# Designing a minibinder against dimethylargininase

The starting design is a 63-residue minibinder whose strands and helix lie against dimethylargininase from jawed vertebrates. Every structure here is computed, and every change in binding is a prediction rather than a measurement.

Target sequence: DGVPGVEAMKRVLESLNLNMVEMVDENATLDGGDVLFTGREFFVGLSKRTNQRGAEILADTFKDYAVSTVPVHDSLHLKSFCSMAGPNLIAIGSSEAAQKALKTMQQMSDHRYDKLTVPDDAAANCIYLNIPSKGHVLLHRAPEEYPESAKVFEKLKDHMLIPIANTELEKVDGALTCCSVLINKTSEL

Starting design: EETFLILRVFSVNGKIYIIVLFADKGDPFLVRVDREGDEYSITAIIPIDDPEFLDEVFEEISN

In silico complex, binder last:
């Protein structure tokens, strides 16, 4: 209830003394919902809101990490059906689109990621945290919303599972889709 | 002066958390933002692997 809009979130980030400069290349687009960071590398969905030039700028900015692009169709974003669920674990939806994207990511990477396939694509959008005193913590869509996918997450015996309401995730992710623009530098340095 | 990417944004129990990756750092940072009425304030900016801060965040998200 009170998810901030794009401009309000920009003001909050600016109050942190963090310079947040929107992407300056008119030919580059990069939507945060298309960027998956695994801790080892980036996978960037090529979608209606993310293009090759945006992925190239990301790669130029984060030079220590490989960036691989993954086609995403039908007005979807990469994280519409995948996210990290553990240090080497990718949560992935069961649809043909999700499975095709996963295959592409596995073919492009030198690392082998484990997968956790859930029946509801939207439920693959979860948030993984490694909290030292608690270990692996996974915020996932509540079983009231996605009961079958929740059963899959419950199989993770080494995780502490925190079900969260769909509206909190969707409101926040939607509000920041435009704000995930990579900022390369300030005007000063 | 820092270049960063917003990796995730989420809200739990009325608090907003933002995971960011700075271009010159190896690990992500967690930013906590509180809302009081129409105003937002930042109550923490801590490396995501900081044990004291992450314990505090866990208590907040789990109640």
């Amino acid at each position: 209830d009170g998810v901030p809009g794009v401009e309000a979130m920009k003001r909050v980030l600016e109050s942190l003394n963090l310079n947040m400069v929107e992407m300056v290349d008119e030919n580059a687009t990069l939507d945060g919902g298309d960027v998956l960071f695994t801790g080892r590398e980036f996978f960037v969905g090529l979608s209606k809101r993310t293009n090759q030039r945006g992925a190239e700028i990301l790669a130029d900015t984060f030079k220590d990490y490989a960036v691989s692009t993954v086609p995403v169709h039908d007005s979807l974003h990469l994280k519409s059906f995948c996210s990290m669920a553990g240090p080497n674990l990718i949560a992935i939806g069961s649809s043909e689109a999700a499975q095709k994207a996963l295959k592409t990511m596995q073919q492009m990477s030198d690392h082998r990621y484990d997968k956790l396939t859930v029946p509801d694509d939207a439920a693959a959008n979860c948030i993984y945290l490694n909290i030292p005193s608690k270990g692996h913590v996974l915020l996932h869509r509540a079983p009231e919303e996605y009961p079958e996918s929740a059963k899959v997450f419950e199989k993770l015996k080494d995780h502490m599972l925190i079900p969260i309401a769909n509206t909190e995730l969707e409101k926040v992710d939607g509000a920041l889709t435009c704000c995930s623009v990579l900022i390369n530098k300030t005007s000063e340095l | 002066e820092e270049t960063f990417l917003i990796l995730r944004v989420f809200s739990v129990n009325g608090k907003i958390y933002i995971i960011v990756l700075f271009a010159d750092k190896g690990d992500p940072f967690l930013v906590r933002v509180d809302r009081e009425g129409d105003e937002y304030s930042i109550t923490a900016i801590i490396p995501i692997d900081d044990p004291e801060f992450l314990d505090e965040v866990f208590e907040e998200i789990s109640n």

The binder's first strand runs along the target, with L5 against target F42 and F62, L7 against target F37, and R8 in a salt bridge with target D173. The binder's helix meets the target around I131 to K134 and I162.

Replacements are always in the binder. Each candidate is compared with the parent sequence, the best design up to that point.

## 1. Candidate E1G/G26P

Problem: What does E1G/G26P do at the N-terminus and in a loop?

Solution: Computed binding goes up, and this becomes the parent sequence. Glycine gives up faint contacts with target T186 and L189, while position 26 keeps its backbone hydrogen bond to target Y65. Proline may steady that loop, but neither replacement is tested alone.

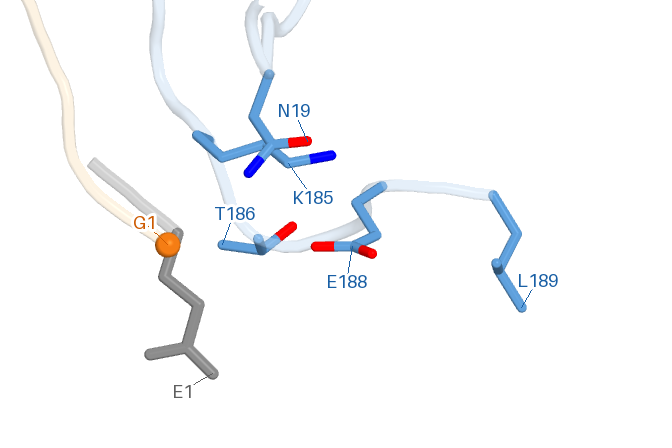
E1G near target T186 and L189, with the old side chain gray, the new one orange and target residues blue. These views use one predicted model apiece and draw its polar contacts as dashes; only those that persist from model to model count as bonds in the text.

## 2. Candidate I61L

Problem: How does I61L fare in the helix?

Solution: The modelled interface deteriorates. Isoleucine rests against target I162, whereas leucine only grazes I162 and L139, and binder P26 loses its bond to target Y65. The two side chains are equally large, so their branching probably matters.

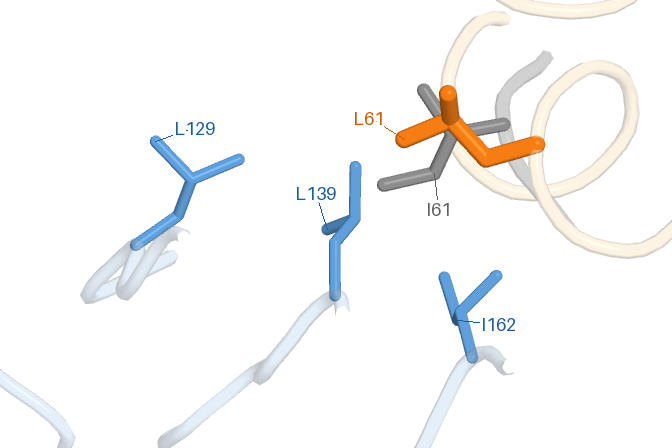
I61L with target L129, L139 and I162.

## 3. Candidate I45E

Problem: What follows from I45E in the fourth strand?

Solution: It is expected to hurt. Neither side chain holds a lasting contact with the target, although binder R8 loses touch with target I127. The contacts offer little explanation; glutamate may support the strand less well than isoleucine.

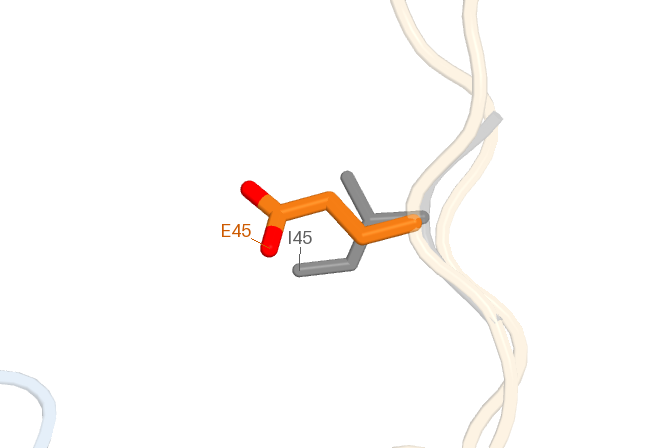
I45E, with no target residue close enough to draw.

## 4. Candidate T3Y/V9W/F58Y

Problem: What does T3Y/V9W/F58Y do across a loop, the first strand and the helix?

Solution: The result is a predicted loss. Y3 loosens from target I183 and N184, while W9 keeps target V172 and adds M9 and L176. Y58 retains phenylalanine's neighbours, though its hydroxyl may suit that largely nonpolar patch poorly. No single replacement can be blamed.

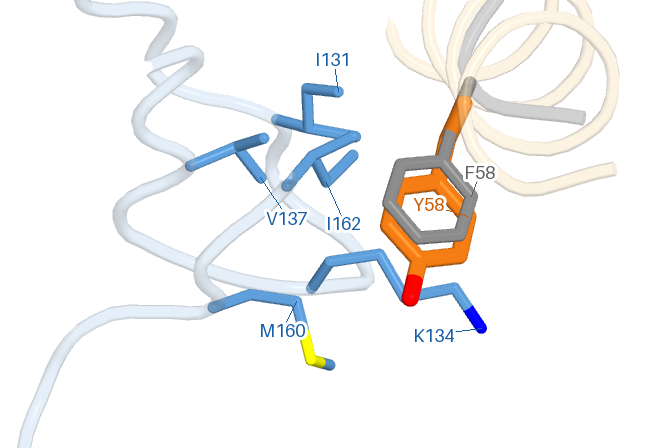
F58Y with target I131, K134, V137, M160 and I162.

## 5. Candidate L7A

Problem: How does the first strand respond to L7A?

Solution: Computed binding goes down sharply. The backbone hydrogen bond to target K79 survives, but alanine cannot reach target F37. Binder contacts with target Y65 and P132 also disappear. Leucine's cover of the aromatic ring appears to be an important anchor.

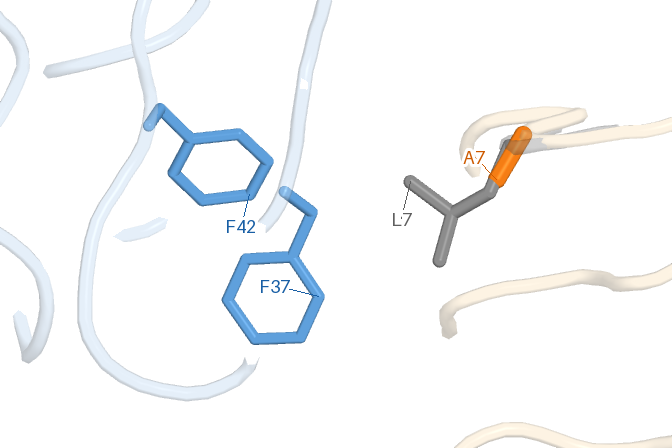
L7A with target F37 and F42.

## 6. Candidate S11E/A23S/D49T

Problem: What comes of S11E/A23S/D49T, in the first strand and two loops?

Solution: The modelled interface improves, making this the parent sequence. E11 loses serine's hydrogen bond to target E168 and only skims E168 and V172. S23 stays against target F62, and T49 drops a marginal contact with target P132. Elsewhere, binder V9 gains a backbone hydrogen bond to target D173, and binder I42 reaches target L13. These indirect changes may contribute, but the credit belongs to the whole set.

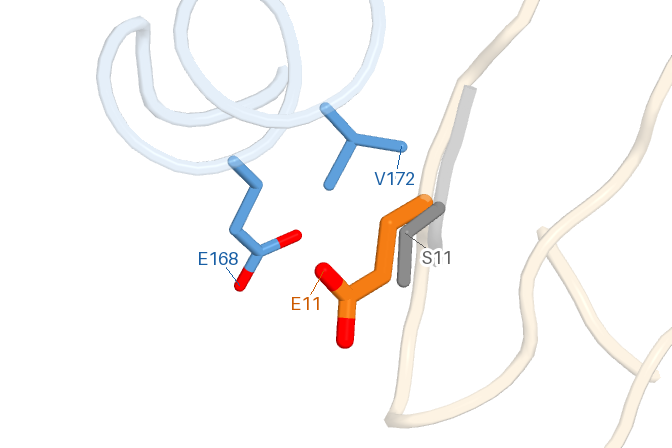
S11E with target E168 and V172.

## 7. Candidate D55S

Problem: What is the effect of D55S in the helix?

Solution: It brings a large predicted loss. Both residues hydrogen-bond to target S133, so the contacts do not explain it. Aspartate's charge may strengthen that bond or complement nearby target K134.

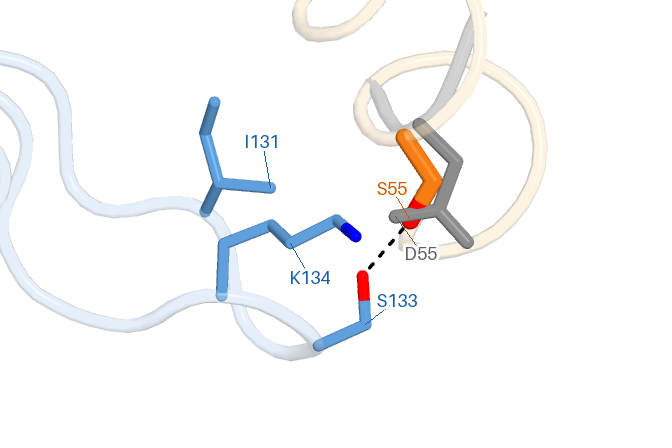
D55S with target I131, S133 and K134.

## 8. Candidate L7F/R8Y

Problem: How does L7F/R8Y, a pair of aromatics in the first strand, perform?

Solution: It is expected to hurt badly. F7 touches target F37 and F42 but loses the backbone bond to K79. Y8 keeps target I127 while surrendering arginine's salt bridge to D173 and hydrogen bonds to N125 and the C126 backbone. Losing these polar links is a plausible cause, though the replacements are not separated.

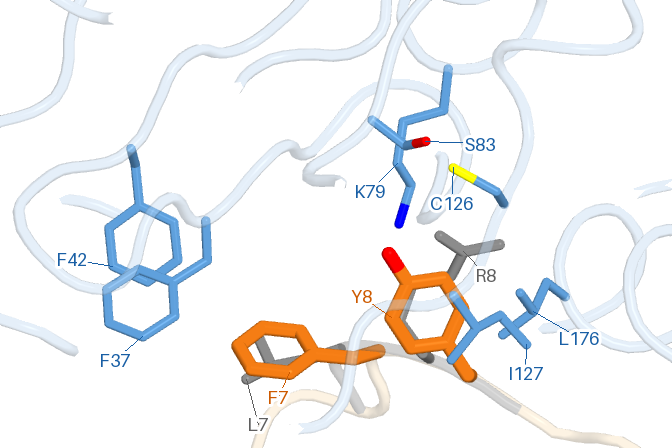
L7F/R8Y with target F37, F42, K79, C126 and I127.

## 9. Candidate E2N

Problem: What happens with E2N near the N-terminus?

Solution: Computed binding is essentially unchanged, so the parent sequence stays. Glutamate's contact with target L189 gives way to light brushes with L18 and N184. That contact seems dispensable.

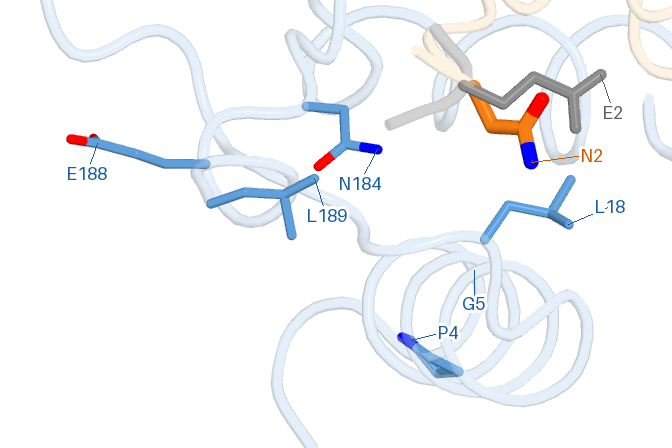
E2N with target L18, N184 and L189.

## 10. Candidate V9I

Problem: What does V9I do in the first strand?

Solution: The modelled interface holds level, and V9 is retained. Isoleucine meets target V172 and L176 just as valine does, but without the backbone bond to D173. Either branched side chain appears to suit this nonpolar spot.

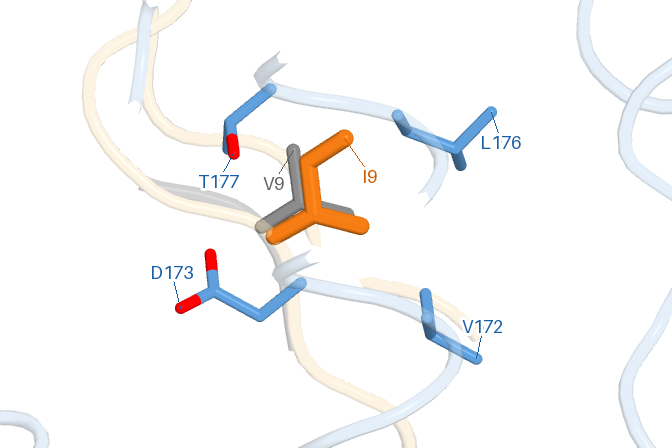
V9I with target V172, D173 and L176.

## 11. Candidate Y40F

Problem: How does Y40F fare in the fourth strand?

Solution: There is no clear predicted change, and Y40 stays. Neither ring engages the target consistently in this comparison, so the hydroxyl seems to contribute little.

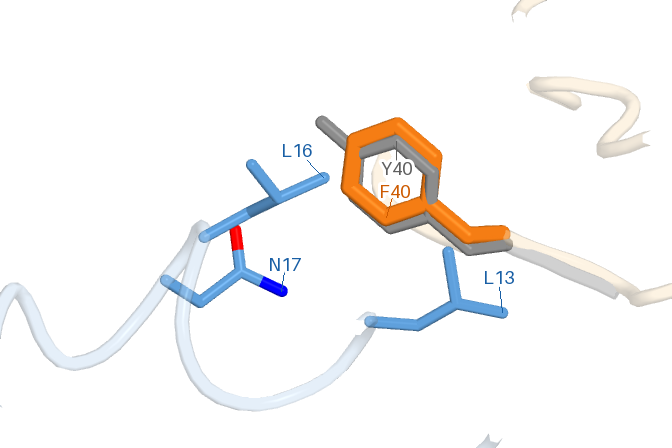
Y40F with target L13, L16 and N17.

## 12. Candidate E2Q/L7M/I42L

Problem: What does E2Q/L7M/I42L do to the N-terminal loop and two strands?

Solution: Computed binding goes down steeply. Q2 leaves target L189, and L42 trades target L13 for V12 and L16. M7 keeps both target F37 and the backbone bond to K79. Flexible methionine may fit less snugly than leucine, but the contacts do not identify a cause.

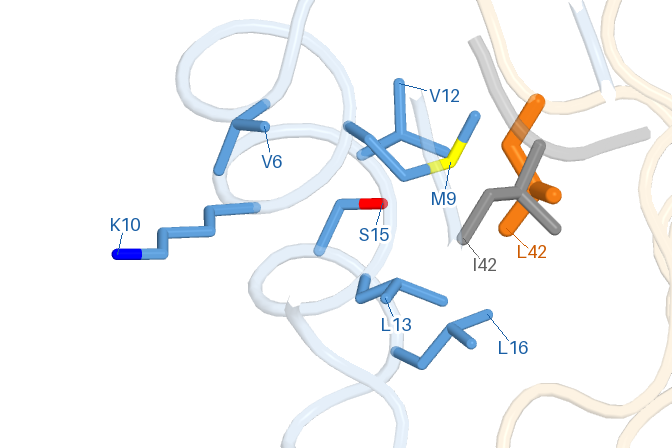
I42L with target V12, L13 and L16.

## 13. Candidate Y40R/I42V

Problem: How does the fourth strand take Y40R/I42V?

Solution: The pair is expected to make little difference and is not kept. R40 just reaches target A8, while V42 meets target L16 instead of L13. This edge of the interface seems to accept some variation.

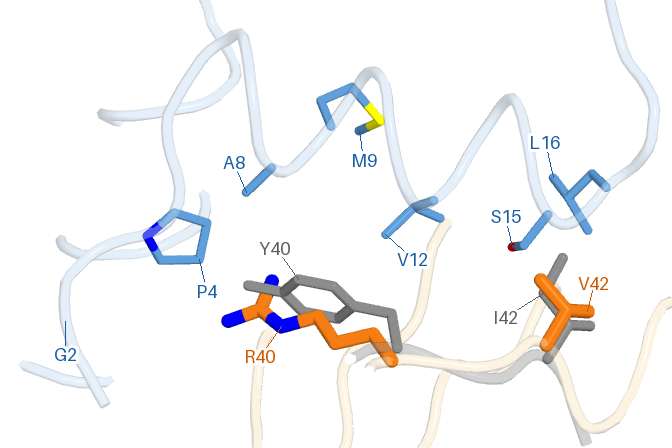
Y40R/I42V with target A8, V12 and L16.

## 14. Candidate L54M

Problem: What results from L54M in the helix?

Solution: It gives a predicted gain and becomes the parent sequence. Methionine touches the same target residues as leucine, I131 and P132. Its longer, unbranched chain may settle against them more closely, though the contacts alone do not show this.

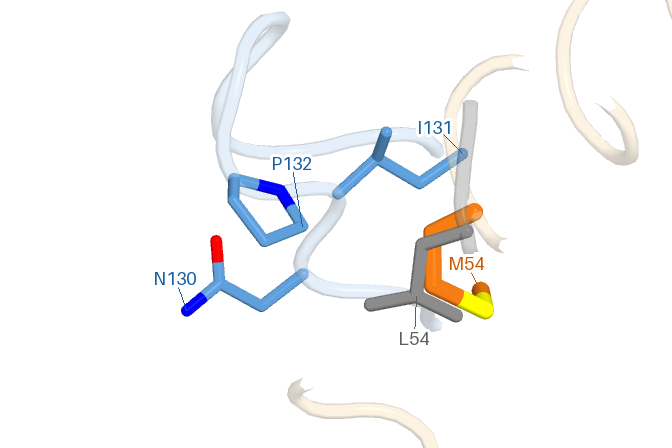
L54M with target N130, I131 and P132.

## 15. Candidate R8L/F10I/D55Y

Problem: What happens with R8L/F10I/D55Y, spanning the first strand and the helix?

Solution: The predicted loss is large, and the binder can no longer be placed reliably. In the parent sequence, R8 bridges to target D173, F10 lies against target I127 and L139, and D55 bonds to target S133. Removing both charges and the ring may strip away too much support, but their shares are unknown.

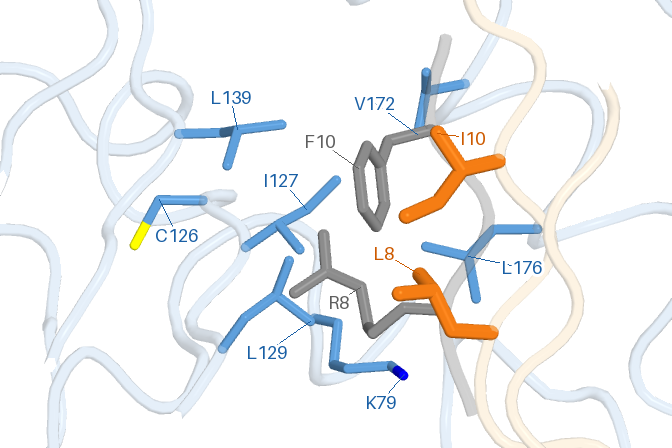
R8L/F10I with target K79, C126, I127 and L139.

## 16. Candidate L21V

Problem: What does L21V do in the second strand?

Solution: The modelled interface deteriorates. Leucine spans target F37, F42 and F62, whereas valine misses F42. This aromatic cluster apparently needs the longer reach.

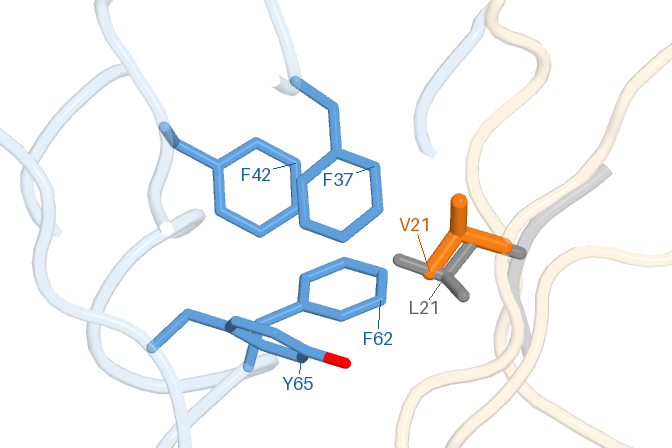
L21V with target F37, F42, F62 and Y65.

## 17. Candidate Y40W/I48H/I61W

Problem: How does Y40W/I48H/I61W fare across the fourth strand, a loop and the helix?

Solution: It is expected to hurt greatly. W40 meets target L13 instead of A8, M9 and V12, which Y40 touches in the current parent sequence. H48 loses faint contacts with target N130 and P132. W61 adds target L129 and L139 to I162, but the binder shifts and its P51 leaves target P132. The combined bulk may force a poorer fit.

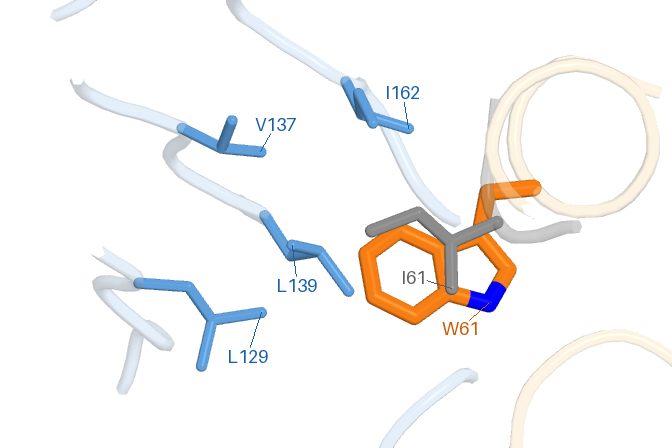
I61W with target L129, V137, L139 and I162.

## 18. Candidate L5V/V31I/V33F

Problem: What comes of L5V/V31I/V33F in the first and third strands?

Solution: Computed binding stays about level, and the parent sequence stands. V5 keeps target F42 and F62 while exchanging L182 for L58. Position 31 remains away from the target, and F33 gains target V12 and L13. These changes may be individually neutral or may offset one another.

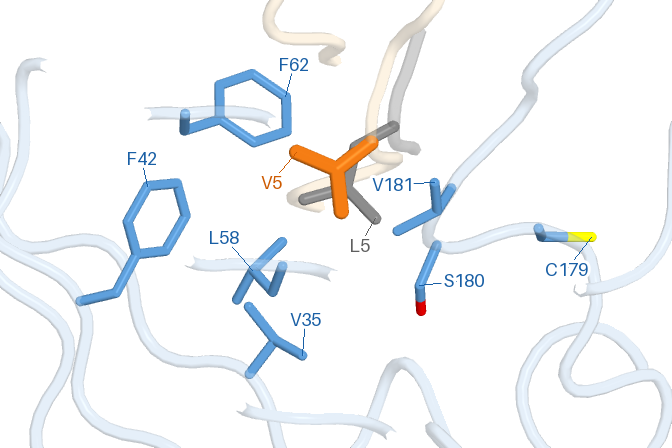
L5V with target F42, L58 and F62.

## The resulting design

The best design is candidate 14, carrying E1G/S11E/A23S/G26P/D49T/L54M. It shows a large predicted gain over the start, and its interface is modelled with confidence.

Final sequence: GETFLILRVFEVNGKIYIIVLFSDKPDPFLVRVDREGDEYSITAIIPITDPEFMDEVFEEISN

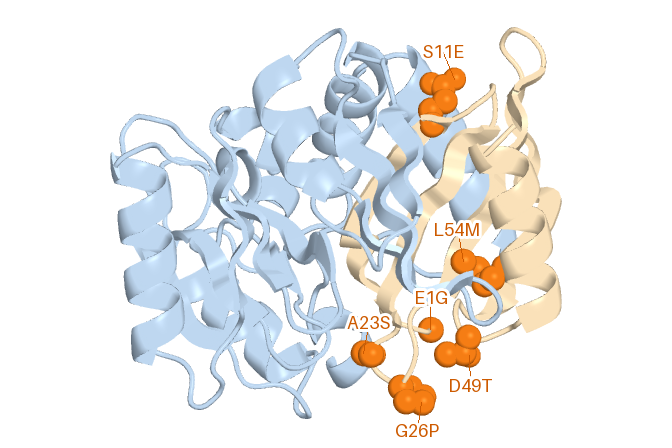
The final complex, with the target pale blue, the binder pale orange and side chains that differ from the start as orange spheres.

## What the target wants

The predictions favor nonpolar side chains over the target's F37, F42 and F62 cluster. Binder L7 and L21 have the clearest support, since shortening either alone is expected to hurt. Binder L5 joins them, and valine there is tolerated in combination.

Further along the first strand, the models favor keeping binder R8 for its polar links to target D173, N125 and C126, and F10 against target I127 and L139, although neither is changed alone. Position 9 accepts valine or isoleucine against target V172 and L176.

In the binder's helix, the predictions favor methionine at 54 against target I131 and P132, aspartate at 55 beside target S133, and isoleucine at 61 against target I162. Binder F58 covers the patch between them and is worth retaining, though its only variant comes with other replacements.

Binder positions 2 and 40 allow some freedom. The predictions argue against shrinking the leucines at 7 and 21, removing the charges at 8 and 55, placing glutamate at 45, or adding several bulky rings at once just to reach more target residues.